A phenylalanine closes the target sequence considered here, placing an aromatic ring at one edge of a site built from a helix and neighbouring strands. The target is Tail fibers protein, possibly a single domain of it, and its partner is an 83-residue minibinder.

Target sequence: MQHEIKTEIDKRTFLEKNKTVTLMHYSTKNGSSEFWRVNIDSKDQGTSIPFDSENLARAVFQSHVKF

Starting binder: QDEEVERKARALFNFFASRKGADIGVFVEKLQRLFKEATGSARAVKRVREILDEAASSGGLNPQMYAIALSFIRELEKENAAQ

Structure prediction before any mutation:
Amino acid sequence: MQHEIKTEIDKRTFLEKNKTVTLMHYSTKNGSSEFWRVNIDSKDQGTSIPFDSENLARAVFQSHVKF
Amino acid sequence: QDEEVERKARALFNFFASRKGADIGVFVEKLQRLFKEATGSARAVKRVREILDEAASSGGLNPQMYAIALSFIRELEKENAAQ
């Protein structure tokens, strides 16, 4: 049974928009697989987008930070 | 104005419907420009959402591109509801 390790890489909170953007990394303990998620959360709803590329996840994270 | 946003959305989503993840950076850049044009128009945002869903269901827009586009649309929908 493999257990995932999750790590918060970055988080930006925008109080005026009630928005939080979070970049997460997930990996197995042995490092055999990994993926990233960008979470965009607000008061009543959230969106989570998975990625298999760190560079792409970071780009989408920054796009939502600047949005 | 709304018709132009609708036309651009169709062009964007149809163009990327058959593409692989290598184009996601370009997709995000064009998406942001499109959504800047749609900002402030609930009708335009609704039409873009409908076109996105159609492209995903019929044209095979990959799930990651769909999720990215949806994430921006939900932010615009929230902004419109708050006004």
């Amino acid at each position: 049974m493999q257990h995932e390790i999750k790590t918060e890489i970055d988080k930006r909170t925008f109080l005026e928009k009630n928005k939080t953007v979070t970049l997460m990394h997930y990996s197995t303990k042995n490092g055999s697989s990994e993926f990233w998620r960008v979470n965009i959360d607000s008061k009543d709803q959230g969106t989570s987008i998975p990625f298999d590329s760190e560079n792409l996840a970071r780009a989408v994270f920054q796009s939502h930070v600047k949005f | 104005q709304d018709e132009e946003v609708e036309r651009k959305a169709r062009a964007l989503f149809n163009f990327f419907a058959s593409r692989k993840g290598a184009d996601i950076g370009v997709f995000v850049e064009k998406l942001q420009r499109l959504f800047k044009e749609a900002t402030g128009s609930a009708r335009a945002v609704k039409r873009v959402r409908e076109i996105l869903d159609e492209a995903a269901s019929s044209g095979g827009l990959n799930p990651q591109m769909y999720a990215i586009a949806l994430s921006f649309i939900r932010e615009l929908e929230k902004e419109n509801a708050a006004q």

All structures, and the binding outcomes drawn from them, are computed rather than measured. Each design is compared with its parent, the best design up to that point.

The starting binder meets the target mainly through helix 4. Its Gln64, Ile68, Ser71 and Arg74 lie along the target strand from Thr47 to Phe51, its Phe72 and Leu76 rest against the terminal Phe67, and its Glu75 pairs with target Lys19. From helix 2, Ile24, Gln32 and Phe35 reach target Leu56, Ser63 and Phe67, respectively.

T39R leaves computed binding about where it was, and the parent is kept. Neither threonine nor arginine at this binder loop position holds a steady contact with the target. The modelled binder sits differently, but draws no evident advantage from the shift.

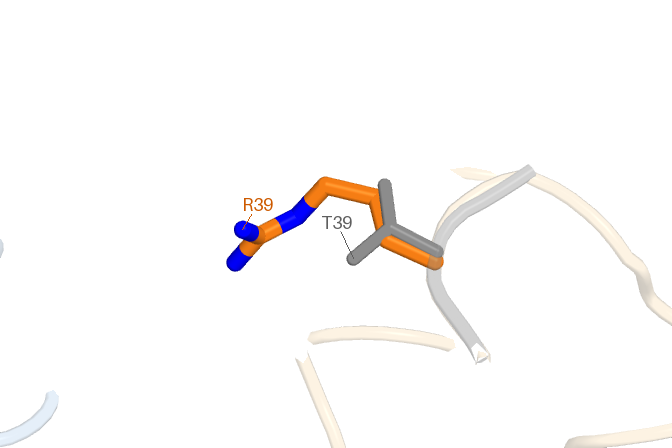
T39R, with the old binder laid onto the new pose, the old side chain gray and the new one orange; target residues, blue in close-ups, are too distant to be drawn here. Dashes in these pictures mark polar contacts in a single prediction; a bond that most other predictions lack is treated as absent in the text.

E75R is predicted to bind worse. In the parent, Glu75 forms a salt bridge with target Lys19, hydrogen-bonds to His64 and lies against Ile40 and Phe67. Arginine would bring a positive charge toward that lysine, a plausible cause of the decline, although the variant cannot be placed reliably enough to read its contacts.

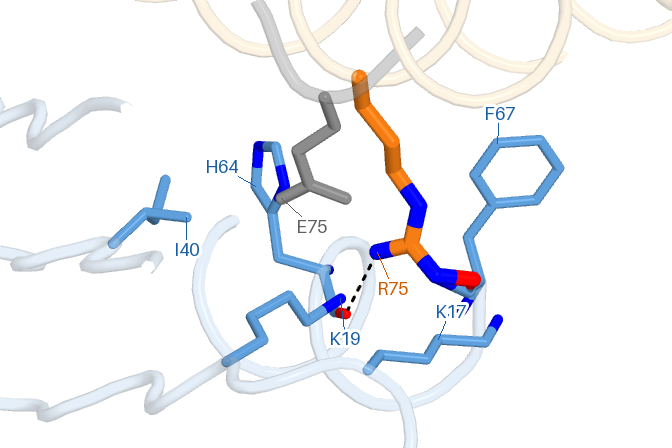
E75R beside target Lys17, Lys19, Ile40, His64 and Phe67.

With F35L, computed binding goes up, and this design becomes the parent. The helix 2 side chain rests against target Phe67 both before and after, so the contacts alone do not explain the gain. A smaller aliphatic group may simply fit more easily beside the ring.

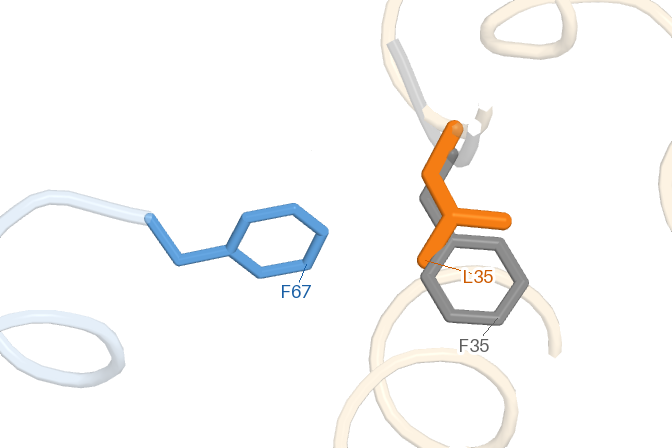
F35L next to target Phe67.

A67W+F72N is predicted to bind far worse, and its position on the target is uncertain. In the parent's helix 4, Ala67 only grazes target Ile49, while Phe72 lies across Ser63, His64 and Phe67. Asparagine gives up that broad nonpolar surface and tryptophan may crowd the strand, but the two effects cannot be separated here.

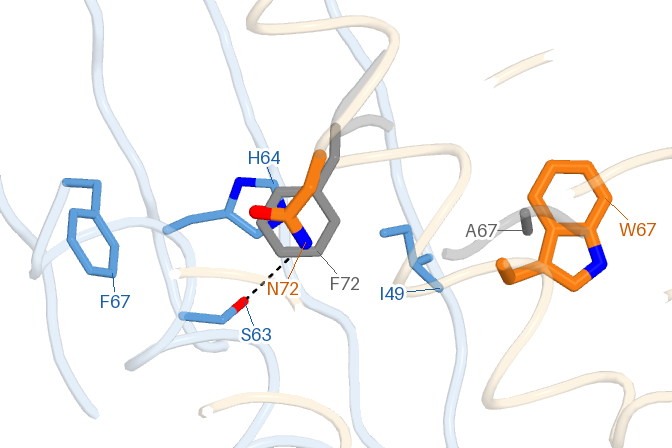
A67W+F72N with target Ile49, Ser63, His64 and Phe67.

Computed binding goes down with E75P. The binder loses the glutamate's salt bridge to target Lys19, its hydrogen bond to His64 and its packing against Ile40 and Phe67, leaving proline in only faint contact with Gln45. Proline also lacks a backbone amide hydrogen and may disturb helix 4.

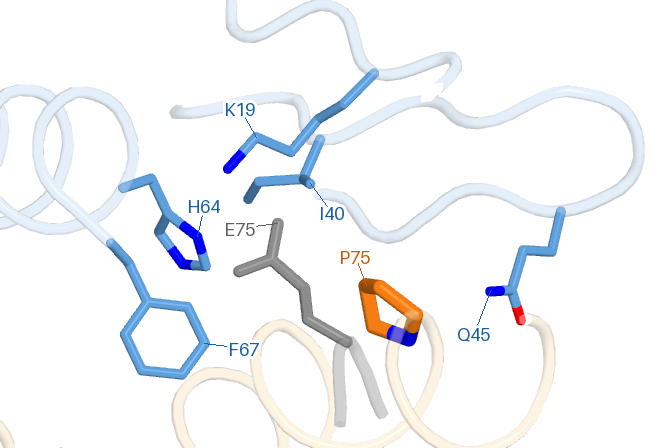
E75P among target Lys19, Ile40, Gln45, His64 and Phe67.

K78E is predicted to bind better and is carried forward. Lys78, late in binder helix 4, only brushes target Asn18, Ser42 and Gln45 in the parent, whereas glutamate settles against Ser42. The closer fit may help, but the new carboxylate also lies near the like charge of target Asp44, so simple charge pairing does not account for the result.

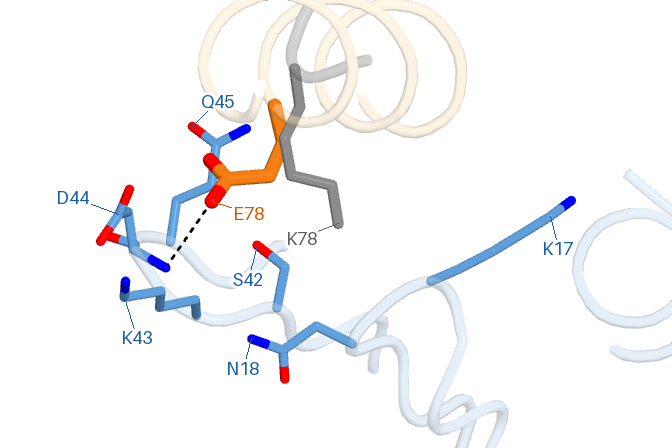
K78E near target Asn18, Ser42, Asp44 and Gln45.

Q32L+A38V raises computed binding, and both helix 2 mutations pass into the parent. Leu32 gives up the glutamine's hydrogen bond to the backbone of target Ser63 but stays against Phe67, where a nonpolar side chain should be well suited. Binder position 38 has no steady target contact with either residue. Elsewhere, binder Gln64 gains a hydrogen bond to the backbone of target Pro50, binder Arg74 gains one to Thr47, and binder Ala67 meets Ile49, while Leu35 eases away from the target ring. Neither mutation can be credited alone.

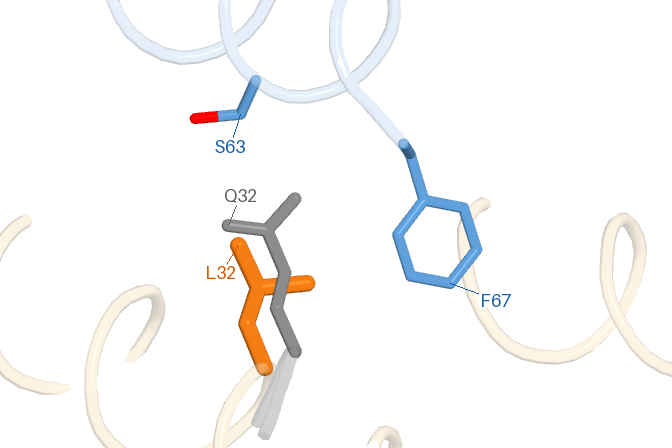
Q32L with target Ser63 and Phe67.

For Q64R+I68Y, computed binding drops steeply. The parent's Gln64 hydrogen-bonds to the backbone of target Pro50 and leans on Phe51, and its Ile68 fits against Ile49 and Phe51. Two larger side chains may be more than this stretch of strand can accommodate, though the variant has no dependable pose in which to check.

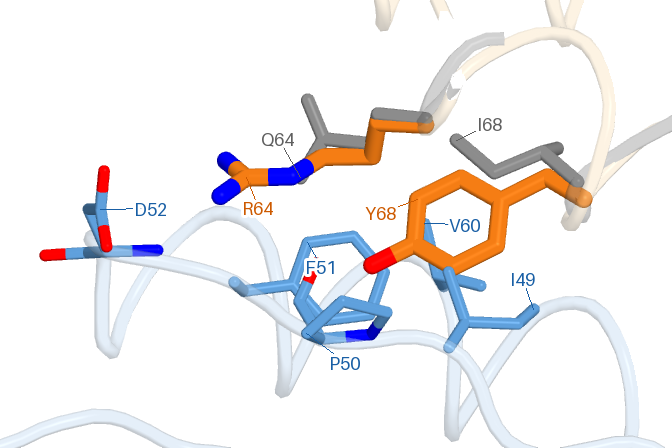
Q64R+I68Y laid onto the earlier design's pose, with target Ile49, Pro50, Phe51, Asp52 and Val60.

L32V makes little difference to predicted binding, so leucine stays. Valine keeps the contact with target Phe67, and binder Leu35 and Lys36 now join it at the ring. Binder Ala67 and Arg74 lose their packing against target Ile49 and Gln45, respectively, and these gains and losses may roughly cancel.

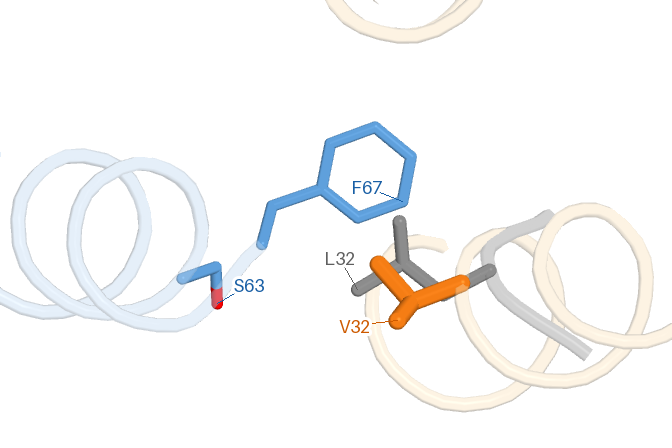
L32V beside target Ser63 and Phe67.

The design carrying R74Y+L76I is predicted to bind worse. Binder Arg74 lies along target Gln45 and hydrogen-bonds to Thr47 and the backbone of Gly46, whereas tyrosine only skims Thr47. Binder Ile76 fails to keep the leucine's contact with target Phe67, and the neighbouring Glu75 also leaves that ring. Either mutation, or both, could be responsible.

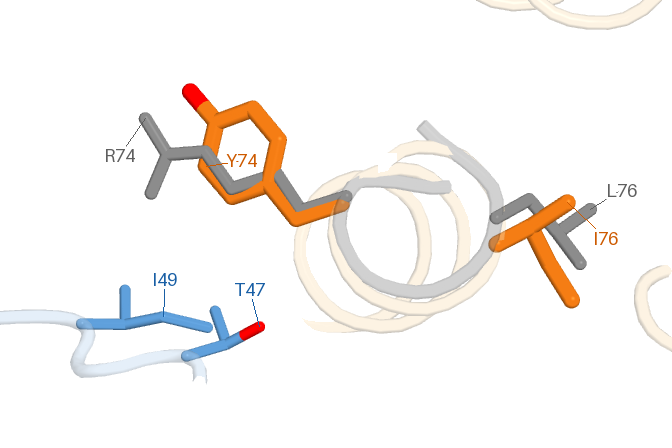
R74Y+L76I with target Thr47 and Ile49, the old binder laid onto the new pose.

E75A sends computed binding down. Alanine still touches target Phe67, and binder Leu35 regains the ring, but the links to target Lys19, His64 and Ile40 are gone. Because alanine is well suited to a helix, the loss probably reflects the missing glutamate interactions more than any damage to the fold.

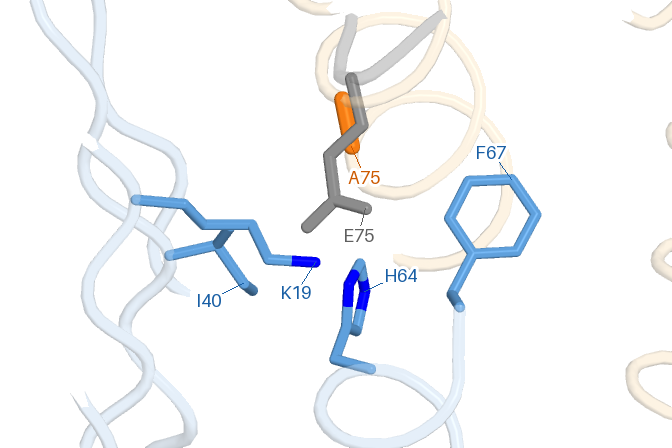
E75A facing target Lys19, Ile40, His64 and Phe67.

Q64R+E75A is predicted to bind far worse, with no trustworthy placement of the binder. The mutations replace polar anchors at both ends of the helix 4 contact surface, one bonded to the backbone of target Pro50 and the other to Lys19 and His64. E75A alone costs less on the same parent, which suggests that Q64R adds a penalty, at least in this combination.

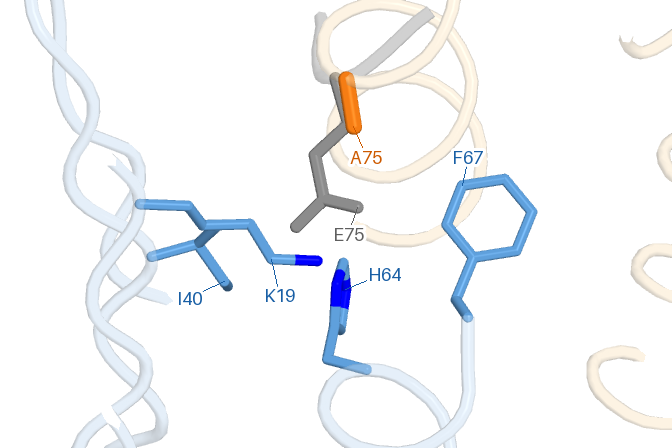
The E75A mutation of the pair, with target Lys19, Ile40, His64 and Phe67.

With I68Y alone, computed binding goes down sharply. The parent's isoleucine nestles against target Ile49 and Phe51, and the longer, hydroxyl-bearing ring probably fits that nonpolar patch poorly, although the new arrangement is too uncertain to describe. This mutation would be enough to account for a large loss in the earlier Q64R+I68Y design.

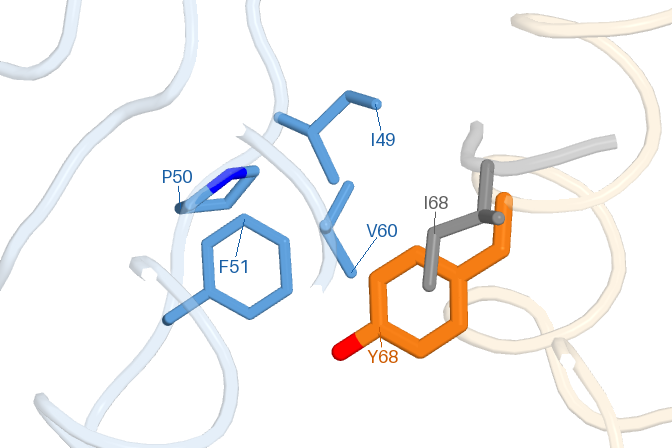
I68Y with target Ile49, Pro50, Phe51 and Val60.

F72L brings a large fall in computed binding. Leucine still meets target Ser63 and His64 but no longer reaches Phe67. Around it, binder Leu32 shifts from target Phe67 to Ser63, binder Arg74 loses its hydrogen bond to Thr47, and binder Glu75 leaves Ile40. New contacts from binder Leu35 to the target ring, and a salt bridge from binder Glu79 to target Lys17, do not compensate. Hydrophobicity alone appears insufficient at position 72.

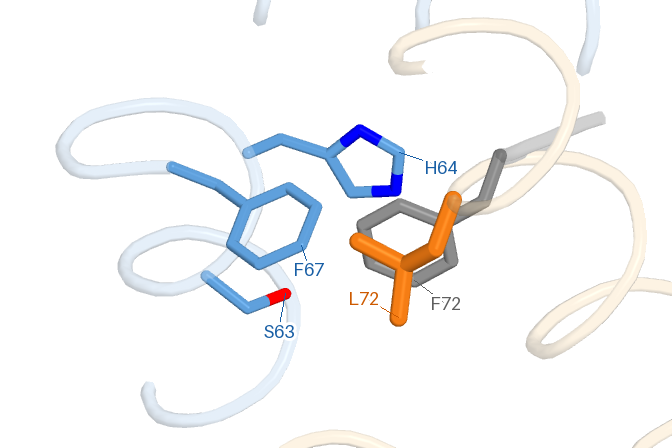
F72L against target Ser63, His64 and Phe67.

E75K is predicted to bind worse than the parent. The lysine lies against target Phe67 and hydrogen-bonds to its backbone, while binder Leu35 returns to the ring and binder Arg74 gains a hydrogen bond to target Gln45. However, the bond to target His64 is lost and the salt bridge with Lys19 becomes a meeting of like charges, which probably outweighs those additions.

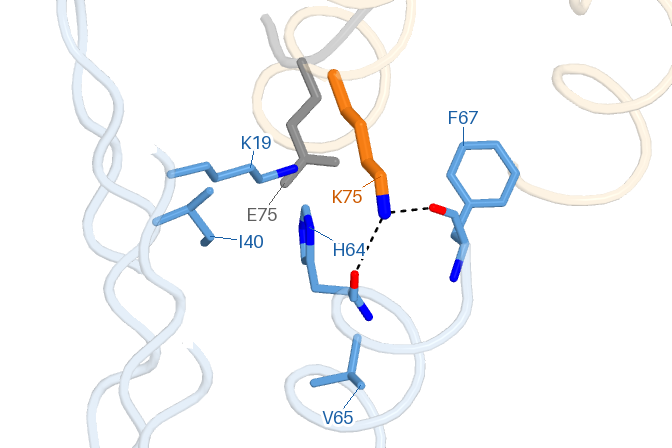
E75K among target Lys19, Ile40, His64, Val65 and Phe67.

Computed binding is far lower for L35P+F72H. Binder His72 touches and hydrogen-bonds to target Ser63 and His64 but misses Phe67, and binder Pro35 loses the leucine's light contact with that ring while possibly distorting helix 2. Packing also lapses between binder Ser71 and target Thr47, and between binder Glu75 and target Ile40 and Phe67. The pattern resembles F72L, though the proline's share is unknown.

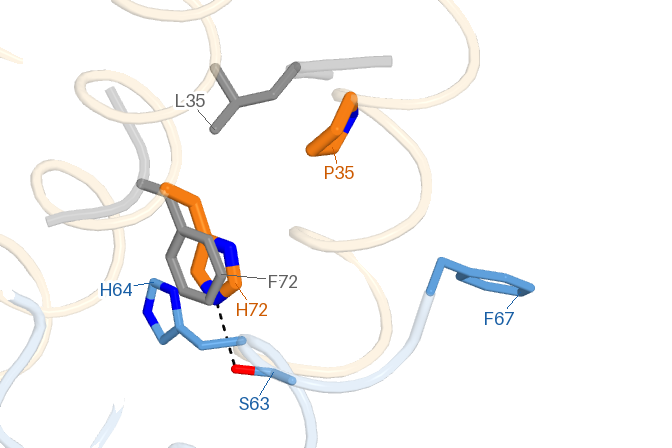
L35P+F72H with target Ser63, His64 and Phe67.

Y66R is predicted to bind about as well as the parent and is not retained. Although this binder position belongs to helix 4, neither tyrosine nor arginine engages the target steadily, which may be why so different a side chain is tolerated.

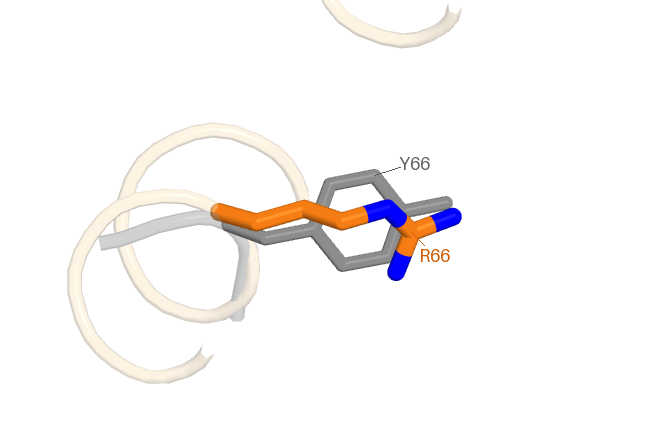
Y66R, with no target residue near enough to be drawn.

I68V+E78S lowers computed binding. Binder Val68, one carbon smaller than isoleucine, keeps target Phe51 but loses Ile49. Binder Ser78 avoids the like charge of target Asp44, yet trades the glutamate's packing against Ser42 for glancing contacts with Ser42 and Gln45. Both mutations thin the interface, and their separate costs are unresolved.

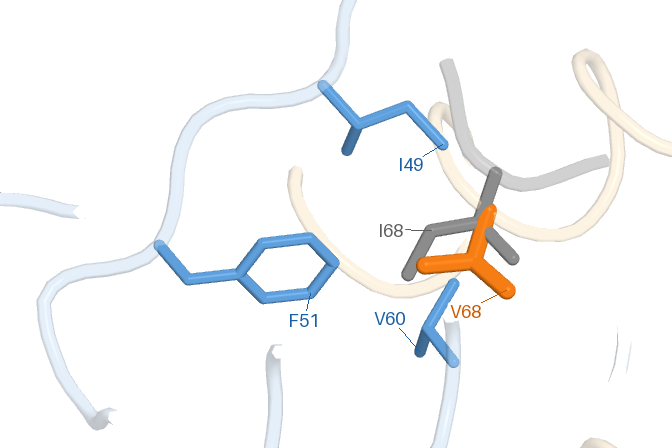
I68V beside target Ile49, Phe51 and Val60.

With G25V+T39R, computed binding goes up, and both mutations are kept. Binder Val25, like the glycine before it, scarcely reaches target Leu56, though it may make helix 2 less flexible. Binder Arg39 now lies against target Phe67, where threonine had no steady contact, despite approaching the like charge of Lys17, and binder Leu35 regains the ring. T39R alone was neutral in the starting design, so the gain could come from Val25, from arginine in its altered surroundings, or from both.

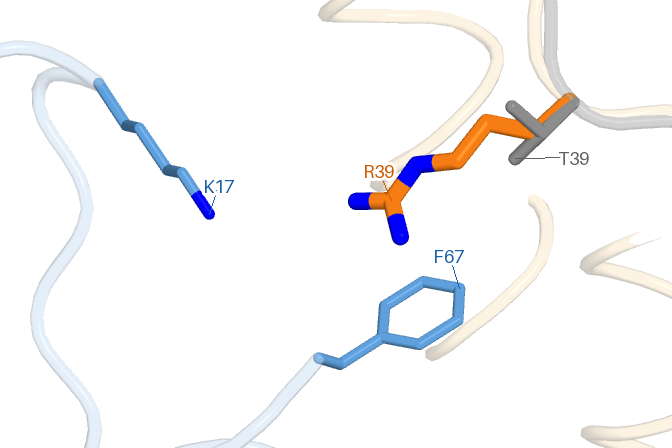
T39R with target Lys17 and Phe67.

This design is the best of the series. It carries G25V+Q32L+F35L+A38V+T39R+K78E, has a confidently modelled interface, and is predicted to bind far better than the start.

Final binder: QDEEVERKARALFNFFASRKGADIVVFVEKLLRLLKEVRGSARAVKRVREILDEAASSGGLNPQMYAIALSFIRELEEENAAQ

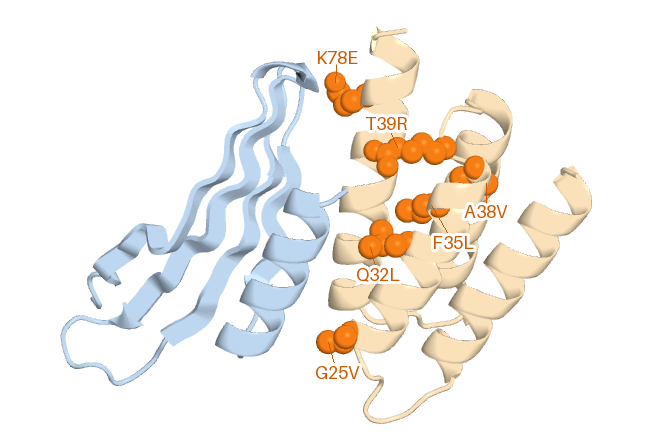
The whole final complex, with the target pale blue, the binder pale orange and side chains that differ from the start shown as orange spheres.

Against this target, the predictions favor a helix with closely fitted nonpolar residues at its centre. Binder position 72 does best as phenylalanine, spanning target Ser63, His64 and Phe67, and position 68 as isoleucine, touching both Ile49 and Phe51. Polar contacts flank this core: binder Glu75 pairs with target Lys19 and His64 and outperforms every replacement tried. Binder Gln64 and Arg74 hydrogen-bond to the target strand, although the evidence for them comes from paired mutations.

Around target Phe67, the preferred binder has leucine at 35 and 76 and an aliphatic residue at 32, where leucine and valine serve about equally, with Arg39 as a possible further contact. Glutamate is favored over lysine at binder position 78, beside target Ser42. The changes to avoid, on these predictions, are a positive charge or a short side chain at 75, tyrosine at 68, and a smaller or more polar residue at 72, whose phenyl ring reaches the target's terminal phenylalanine.